User: A lysine on one helix of my target is surrounded by aspartates and tyrosines from an antibody Fv. The target is large ribosomal subunit protein uL23, from Bacteria candidate phyla.

Target sequence: MDYSHVLLSPVVTEKTTSQQAAHKYTFFVHLNANKIEVRKAVEKMYGVAVKAVNFILVLKKVRVVGRGRSITKRPARRKAVVTIDAKQLIDFNKFSKK

Starting Fv: VH: QVQLVQSGAEVKKPGASVKVSCKASGYDFDFIYMHWVRQAPGQGLEWMGRINPGYGETKYAPRLQDRVTMTRDTSTSTVYMELSSLRSEDTAVYYCASGWYYLLYWGQGTTVTVSS VL: DVVMTQSPLSLPVTLGQPASISCKSSQSLVDDDGYTLLNWFQQRPGQSPRRLIYQISKRDPGVPDRFSGSGSGTDFTLKISRVEAEDVGVYYCLQVYEDLQLFGQGTRLEIK

The predicted pose of the binder on its target:
Amino acid sequence: MDYSHVLLSPVVTEKTTSQQAAHKYTFFVHLNANKIEVRKAVEKMYGVAVKAVNFILVLKKVRVVGRGRSITKRPARRKAVVTIDAKQLIDFNKFSKK
Amino acid sequence: QVQLVQSGAEVKKPGASVKVSCKASGYDFDFIYMHWVRQAPGQGLEWMGRINPGYGETKYAPRLQDRVTMTRDTSTSTVYMELSSLRSEDTAVYYCASGWYYLLYWGQGTTVTVSS
Amino acid sequence: DVVMTQSPLSLPVTLGQPASISCKSSQSLVDDDGYTLLNWFQQRPGQSPRRLIYQISKRDPGVPDRFSGSGSGTDFTLKISRVEAEDVGVYYCLQVYEDLQLFGQGTRLEIK
């Protein structure tokens, strides 16, 4: 399994950083990624046990350009919120996309 | 909290079979491999095989493939390892351990003694 | 078949002194993703094995920094910079390759 195909980048915001206290870590993932693929990729990359994966669809953003027409300003993206074992940590500085 | 709790110690005669259980809690049982590893007295760790609890498919170490069978019961989150045609050299502590690529959580071990 | 070979098999060490354990594979075990899934385990007397290090050199949380792993290709090393009484036990390297779990023979660390 190619983990670089599944995990695209960590999502690092003030909110997602605070969620690390609840052992939750957020990644942008490939739109077609399933929960098993995300579990495997995170375990392999970080050596941690994944207890749960929850997906969030981030809707595309559009701009109206006239006459009812629109263009995509930002395509739809998918986030995975990964819950890991309470005794373990993920260091996003160790993320390496190949 | 993740726990792997194994069945109690067993004493068997040569030629018999033994079935050791491993009950998992605290994680999604169906989505992570369960491995079995044994350790004879004074010896190192030997990987016996693993089961995918979601589909029941197995992979066994070649040395043991003719004698080992792994099954699971998803309703009780329990994996079973059965070793047949026991010999004295099968005397060991048998561990279950879970993880896809790594052995992340370990059971407490089950002592199986094979004596005539 | 791939074989993992540890040396030494027995390692008596004086308290406070360094210890070094070698693990060699019969072939390079870099997987399709570019990982070498080489782990080190500690088994204290009467206990289940516990992982110390994964991916050659990455320490698990709670593992003292006196433990370090290094290596590449086929040669890997676990070092303990200053041995303490609690370090007594057996140390195993473990390589994950093609769904197989490949253990070394173990190294028994004892205090002289």

How does the Fv sit on it?

Expert: The structures and outcomes here all come from computation, not experiment. Numbering is sequential along each chain; binder residues carry HC or LC for heavy or light chain, and unprefixed residues are the target's.

That lysine is Lys44. It forms salt bridges with LC Asp31 and LC Asp33 and lies against HC Tyr101, HC Tyr102, LC Tyr35 and LC Leu37. CDR-H3 runs along the helix from Ile36 and onto the following loop, Gly47 to Ala49.

User: The first trial combines HC Y101P, HC Y105F and LC Y54D. HC Tyr101 packs against Lys40 and Lys44, its backbone hydrogen-bonding to Glu43. HC Tyr105 touches Ala49 and hydrogen-bonds to Asp85. LC Tyr54 covers Tyr46 and Gly47, bonding to the Tyr46 backbone. What happens?

Expert: Predicted affinity decreases sharply, and no reliable pose emerges. Proline lacks a backbone NH and aspartate cannot cover what a ring does, so either could contribute. The start remains the reference.

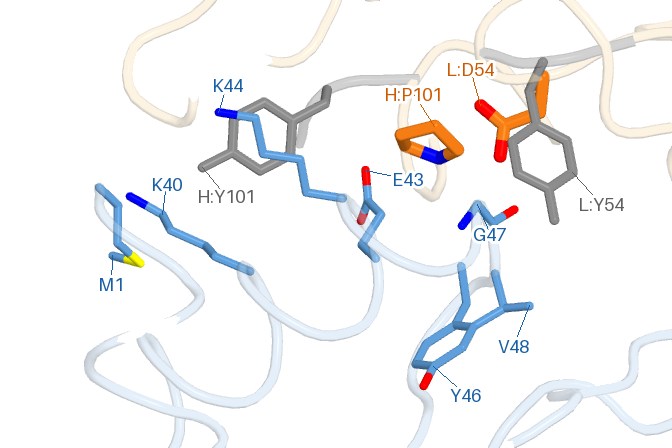
HC Y101P and LC Y54D laid onto the reference pose near Glu43, Lys44 and Tyr46, with old side chains gray, new ones orange and target residues blue. Only one of the repeated predictions is pictured each time, with dashes for its possible hydrogen bonds; the text follows the consensus of the predictions, so the two can differ.

User: What about HC D28S, LC D31E and LC Y54D? HC Asp28 pairs with Arg39, LC Asp31 with Lys44, and LC Tyr54 lies over Tyr46 and Gly47.

Expert: This ranks far worse, with the Fv's placement uncertain. Serine cannot form a salt bridge, and glutamate moves its charge farther out. Both trials share LC Y54D, making it a suspect, though neither isolates it.

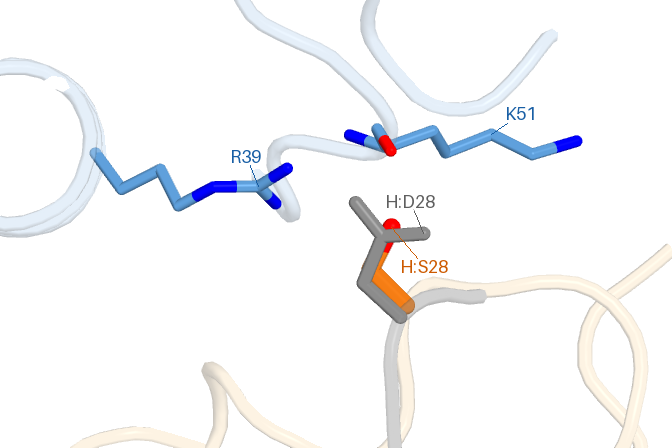
HC D28S laid onto the reference pose beside Arg39 and Lys51.

User: Take HC Y101F with HC Y102L. The first tyrosine lies on Lys40 and Lys44; the second touches Glu43, Lys44 and Gly47, hydrogen-bonding to Glu43 and the Lys44 backbone.

Expert: The pair is predicted to be very harmful, leaving no trustworthy pose. Both hydroxyls and one ring disappear, so this part of the helix may need flat side chains with a polar tip.

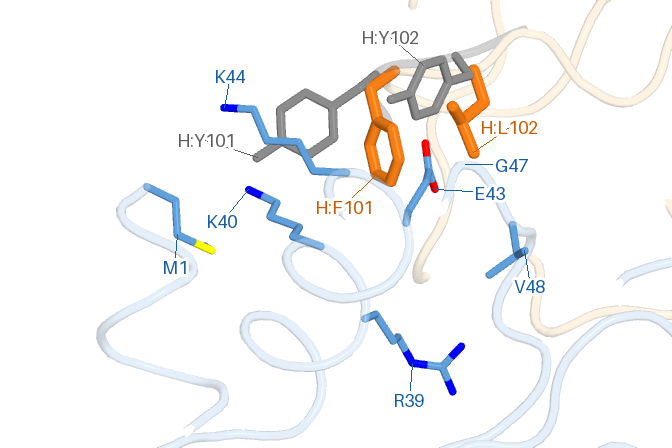
HC Y101F and HC Y102L overlaid on the reference pose by Lys40, Glu43, Lys44 and Gly47.

User: And HC Y101F and HC Y102L plus LC Y54N, which replaces the ring over Tyr46 and Gly47?

Expert: Again the modelled interaction gets much weaker than the reference, without a settled pose. The HC pair already does that, so we learn little about the asparagine.

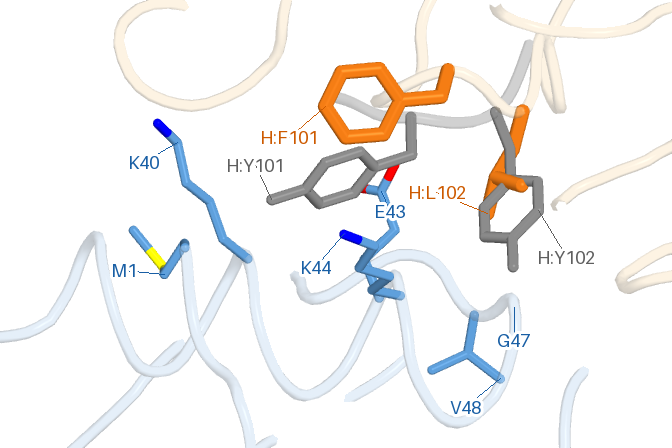
HC Y101F and HC Y102L set onto the reference pose near Glu43 and Lys44.

User: Next come HC Y101I, HC Y102F and HC L104R. The tyrosines flank Lys44, while HC Leu104 rests against Glu43, Val48 and Ala49.

Expert: They are predicted to destabilize the complex severely, and new contacts cannot be assigned. Arginine might suit Glu43, but it brings charge to a mostly nonpolar patch. The loss of both tyrosines could equally be responsible.

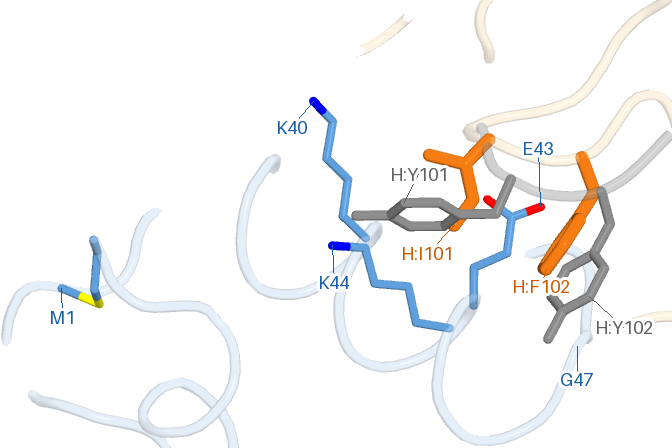
HC Y102F and HC Y101I with Lys40, Glu43, Lys44 and Gly47.

User: How do HC F31Y, LC D31A and LC Y35W fare? HC Phe31 touches Ile36 and Arg39, LC Asp31 pairs with Lys44, and LC Tyr35 packs against Lys44 and Met45.

Expert: There is a large decrease in predicted affinity and no dependable pose. Alanine removes a charge partner of Lys44, and the larger rings may crowd their sites, but these effects cannot be separated.

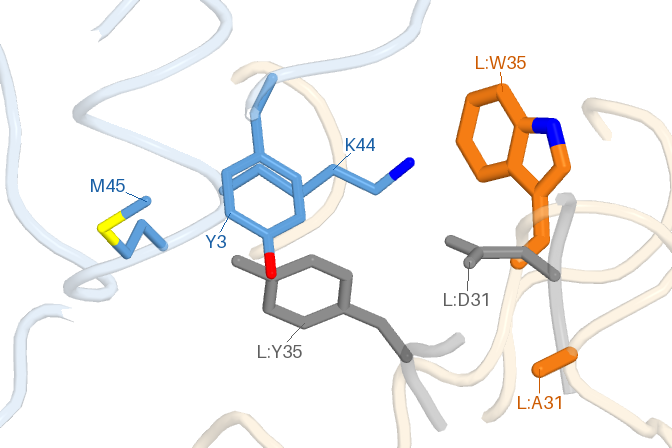
LC Y35W and LC D31A laid onto the reference pose beside Tyr3, Lys44 and Met45.

User: Consider HC Y27R and HC Y105E. HC Tyr27 has no steady target contact; HC Tyr105 touches Ala49 and hydrogen-bonds to Asp85.

Expert: Predicted affinity increases, and this becomes the reference. HC Arg27 makes no steady contact either, while HC Glu105 gives up the hydrogen bond and sits near the like charge of Asp85. The contacts do not explain the gain, though they suggest that bond is dispensable.

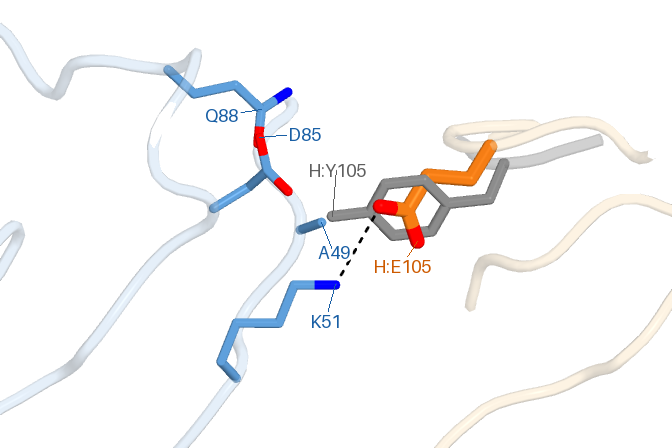
HC Y105E with Ala49, Lys51, Asp85 and Gln88.

User: From there, what about HC R27Y, HC N52S and LC Y35F? Neither HC residue touches the target consistently, and LC Tyr35 lies against Lys44 and Met45.

Expert: It ranks worse, so the reference stands. LC Phe35 keeps both contacts and HC Ser52 makes no steady one. The restored HC Tyr27 packs against Lys51, while neighboring HC Asp28 loses its salt bridge to Arg39. That loss may account for the decline.

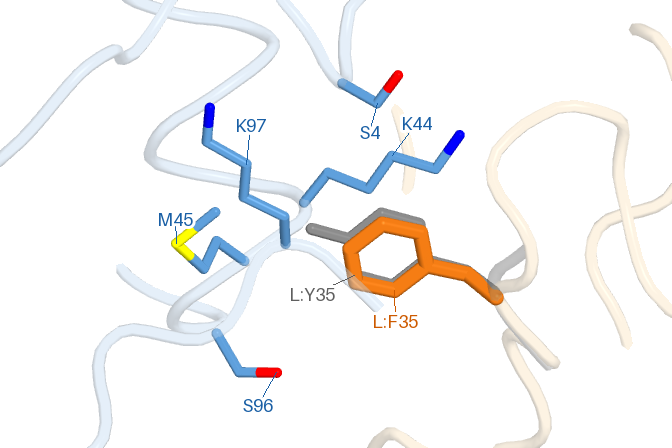
LC Y35F beside Lys44 and Met45.

User: Now HC D28Y with HC Y101M, replacing the charge partner of Arg39 and the ring on Lys40 and Lys44?

Expert: The modelled interaction gets far weaker, with no convincing pose. Tyrosine cannot supply the negative charge, and flexible methionine may cover the lysines less well than a ring. Either could matter.

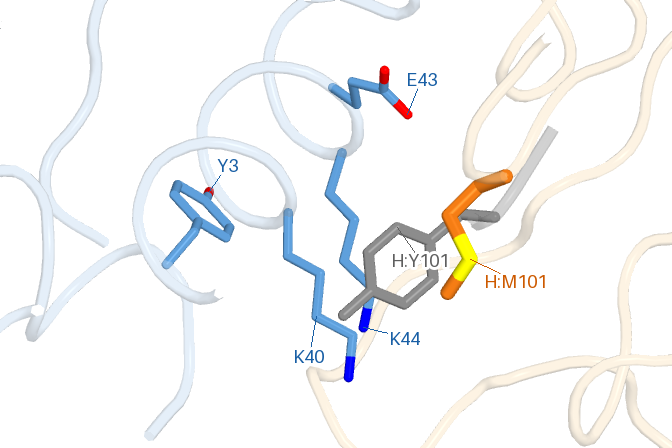
HC Y101M with Tyr3, Lys40, Glu43 and Lys44.

User: The next trial has HC I32P, LC Y35F and LC K58E. HC Ile32 grazes Glu43, LC Tyr35 touches Lys44 and Met45, and LC Lys58 only brushes Met45.

Expert: Together they are predicted to stabilize the complex, and all are carried forward. LC Glu58 forms a salt bridge with Lys94, LC Phe35 stays on Lys44, and HC Pro32 has no steady contact. Reversing a charge to complement a target lysine is the likeliest benefit, though it is not isolated.

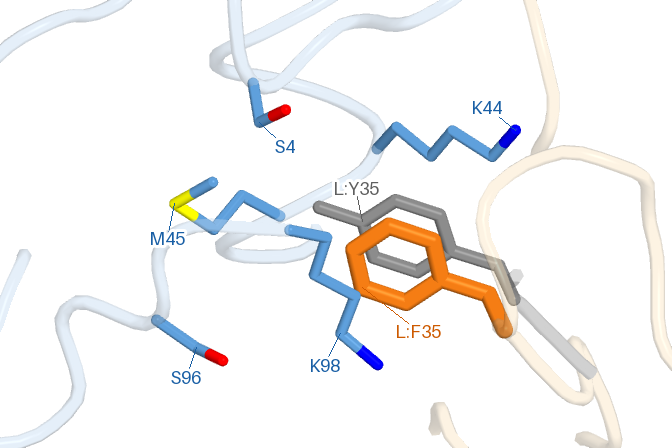
LC Y35F with Lys44, Met45 and Lys98.

User: What of HC N52S and LC L37F? HC Asn52 has no steady contact, and LC Leu37 packs against Lys44.

Expert: The pair is predicted to be helpful and gives the new reference. HC Ser52 still has no steady contact, while LC Phe37 stays on Lys44, perhaps offering its long side chain a broader surface. Elsewhere, packing appears between HC Phe31 and Ile36, HC Trp100 and Arg39, and LC Pro61 and Leu89, although HC Tyr102 loses its backbone hydrogen bond to Glu43.

HC N52S and LC Y35F are now both in the reference despite sharing an earlier decline, which casts more suspicion on HC R27Y there.

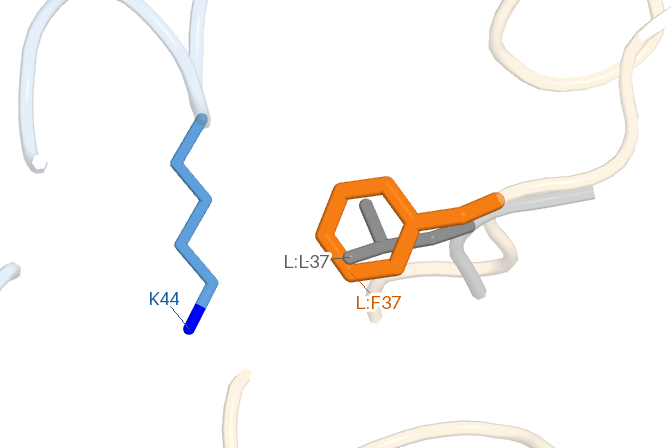
LC L37F beside Lys44.

User: Then HC Y55L and HC L104T? HC Tyr55 just reaches Ile36, and HC Leu104 touches Glu43, Val48 and Ala49.

Expert: Predicted affinity decreases, so neither is kept. HC Leu55 has no steady contact, and HC Thr104 keeps the same neighbors. HC Tyr102 regains its bond to Glu43, but LC Gln55 loses its hydrogen bonds to the Lys44 and Met45 backbone. Smaller, more polar threonine may fill the patch less well and shift the fit.

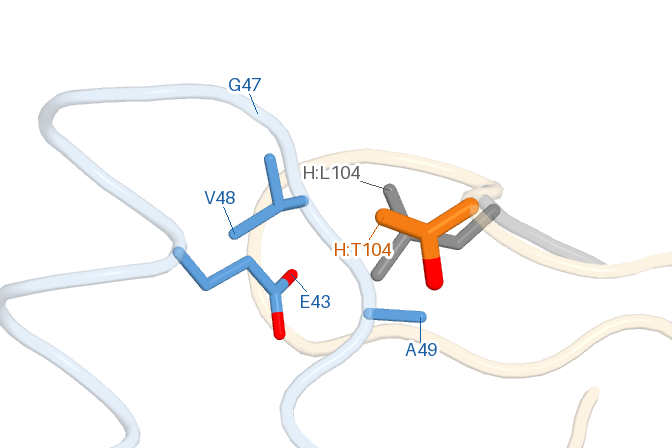
HC L104T with Glu43, Gly47, Val48 and Ala49.

User: How about HC R27W and LC F35M? In this reference HC Arg27 brushes Lys51, and LC Phe35 packs against Tyr3, Lys44 and Met45.

Expert: They are predicted to be harmless but bring no gain, and the reference stays. HC Trp27 skims Arg39, Val50 and Lys51, while LC Met35 retains only Lys44. HC Asp28 and HC Phe31 lose their packing on Arg39, and HC Phe31 also leaves Ile36. Those contacts may be modest contributors, or the substitutions may offset each other.

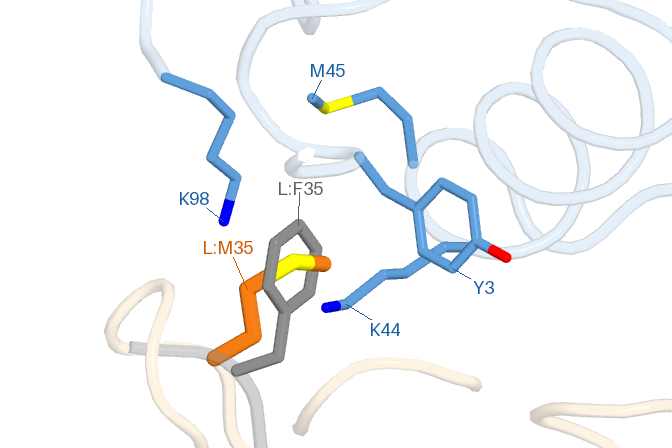
LC F35M with Tyr3, Lys44, Met45 and Lys98.

User: Take HC F31I and HC Y101W. HC Phe31 lies on Ile36 and Arg39; HC Tyr101 packs against Lys40, Glu43 and Lys44, with a backbone hydrogen bond to Glu43.

Expert: The modelled interaction gets weaker, and both are dropped. HC Trp101 keeps the tyrosine's contacts and adds Tyr3, but HC Ile31 has no steady contact. HC Trp100 stops packing on Ile36, and HC Asp28 on Arg39. Backbone hydrogen bonds appear from HC Asp30 to Arg39 and HC Tyr102 to Glu43, yet evidently do not compensate. Uncovering that end of the helix may be the cost, though the bulkier tryptophan could contribute.

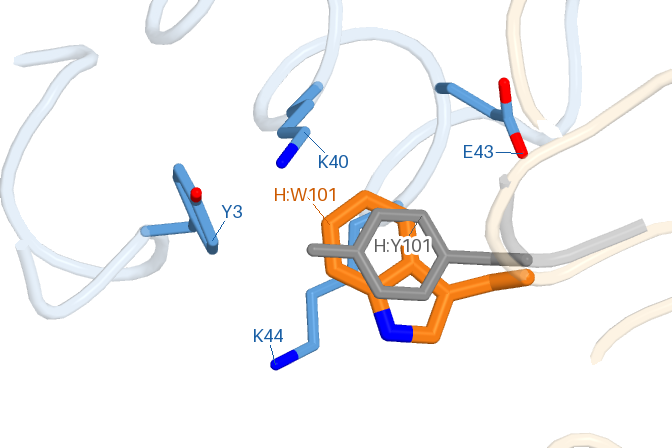
HC Y101W with Tyr3, Lys40, Glu43 and Lys44.

User: And HC Y55F with LC D31L? HC Tyr55 grazes Ile36, and LC Asp31 forms a salt bridge with Lys44.

Expert: This ranks far worse, yields no reliable pose and is not kept. Losing the salt bridge seems likelier to matter than losing a peripheral hydroxyl. Every variant replacing LC Asp31, even with glutamate, suffers a large predicted loss, though always alongside other substitutions.

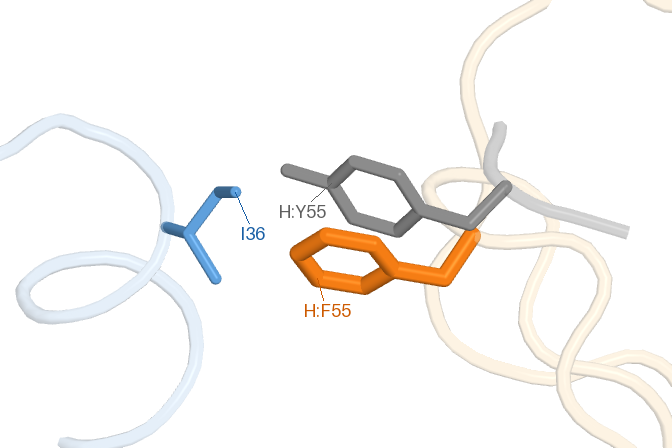
HC Y55F laid onto the reference pose near Ile36.

User: Which design is best overall, and what does this target want?

Expert: The best carries HC Y27R, I32P, N52S and Y105E with LC Y35F, L37F and K58E. It ranks far better than the start and has a confidently predicted interface.

Its sequence is: VH: QVQLVQSGAEVKKPGASVKVSCKASGRDFDFPYMHWVRQAPGQGLEWMGRISPGYGETKYAPRLQDRVTMTRDTSTSTVYMELSSLRSEDTAVYYCASGWYYLLEWGQGTTVTVSS VL: DVVMTQSPLSLPVTLGQPASISCKSSQSLVDDDGFTFLNWFQQRPGQSPRRLIYQISERDPGVPDRFSGSGSGTDFTLKISRVEAEDVGVYYCLQVYEDLQLFGQGTRLEIK

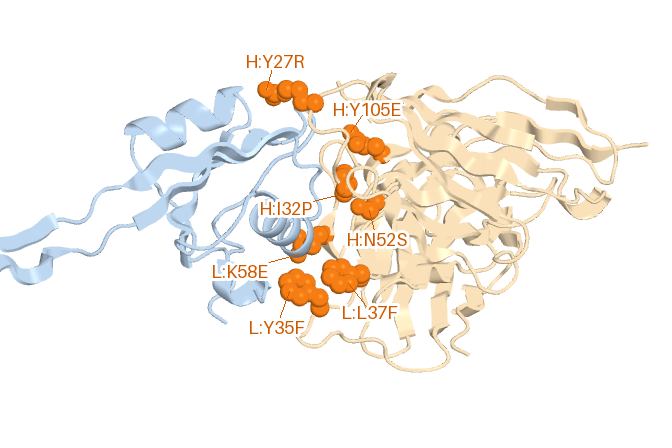
The final complex, with the target pale blue, the binder pale orange and side chains that differ from the start as orange spheres.

The predictions favor enclosing Lys44 with short acidic side chains, LC Asp31 and LC Asp33, and aromatic rings, HC Tyr101, HC Tyr102 and LC Phe37. LC position 35 appears more flexible, accepting phenylalanine or methionine.

Along the helix, they favor HC Trp100 and HC Phe31 over Ile36 and Arg39, and nonpolar HC Leu104 against Val48 and Ala49. The target backbone from Lys44 to Gly47 takes hydrogen bonds from HC Tyr102, LC Gln55, LC Tyr54 and LC Arg51. At the edges, acidic HC Asp28 and LC Glu58 complement Arg39 and Lys94.

They argue against replacing LC Asp31 or the central CDR-H3 tyrosines, putting small polar residues at LC position 54, removing the charge at HC position 28, or making HC position 104 polar. Since every trial combines substitutions, each of these preferences is an inference.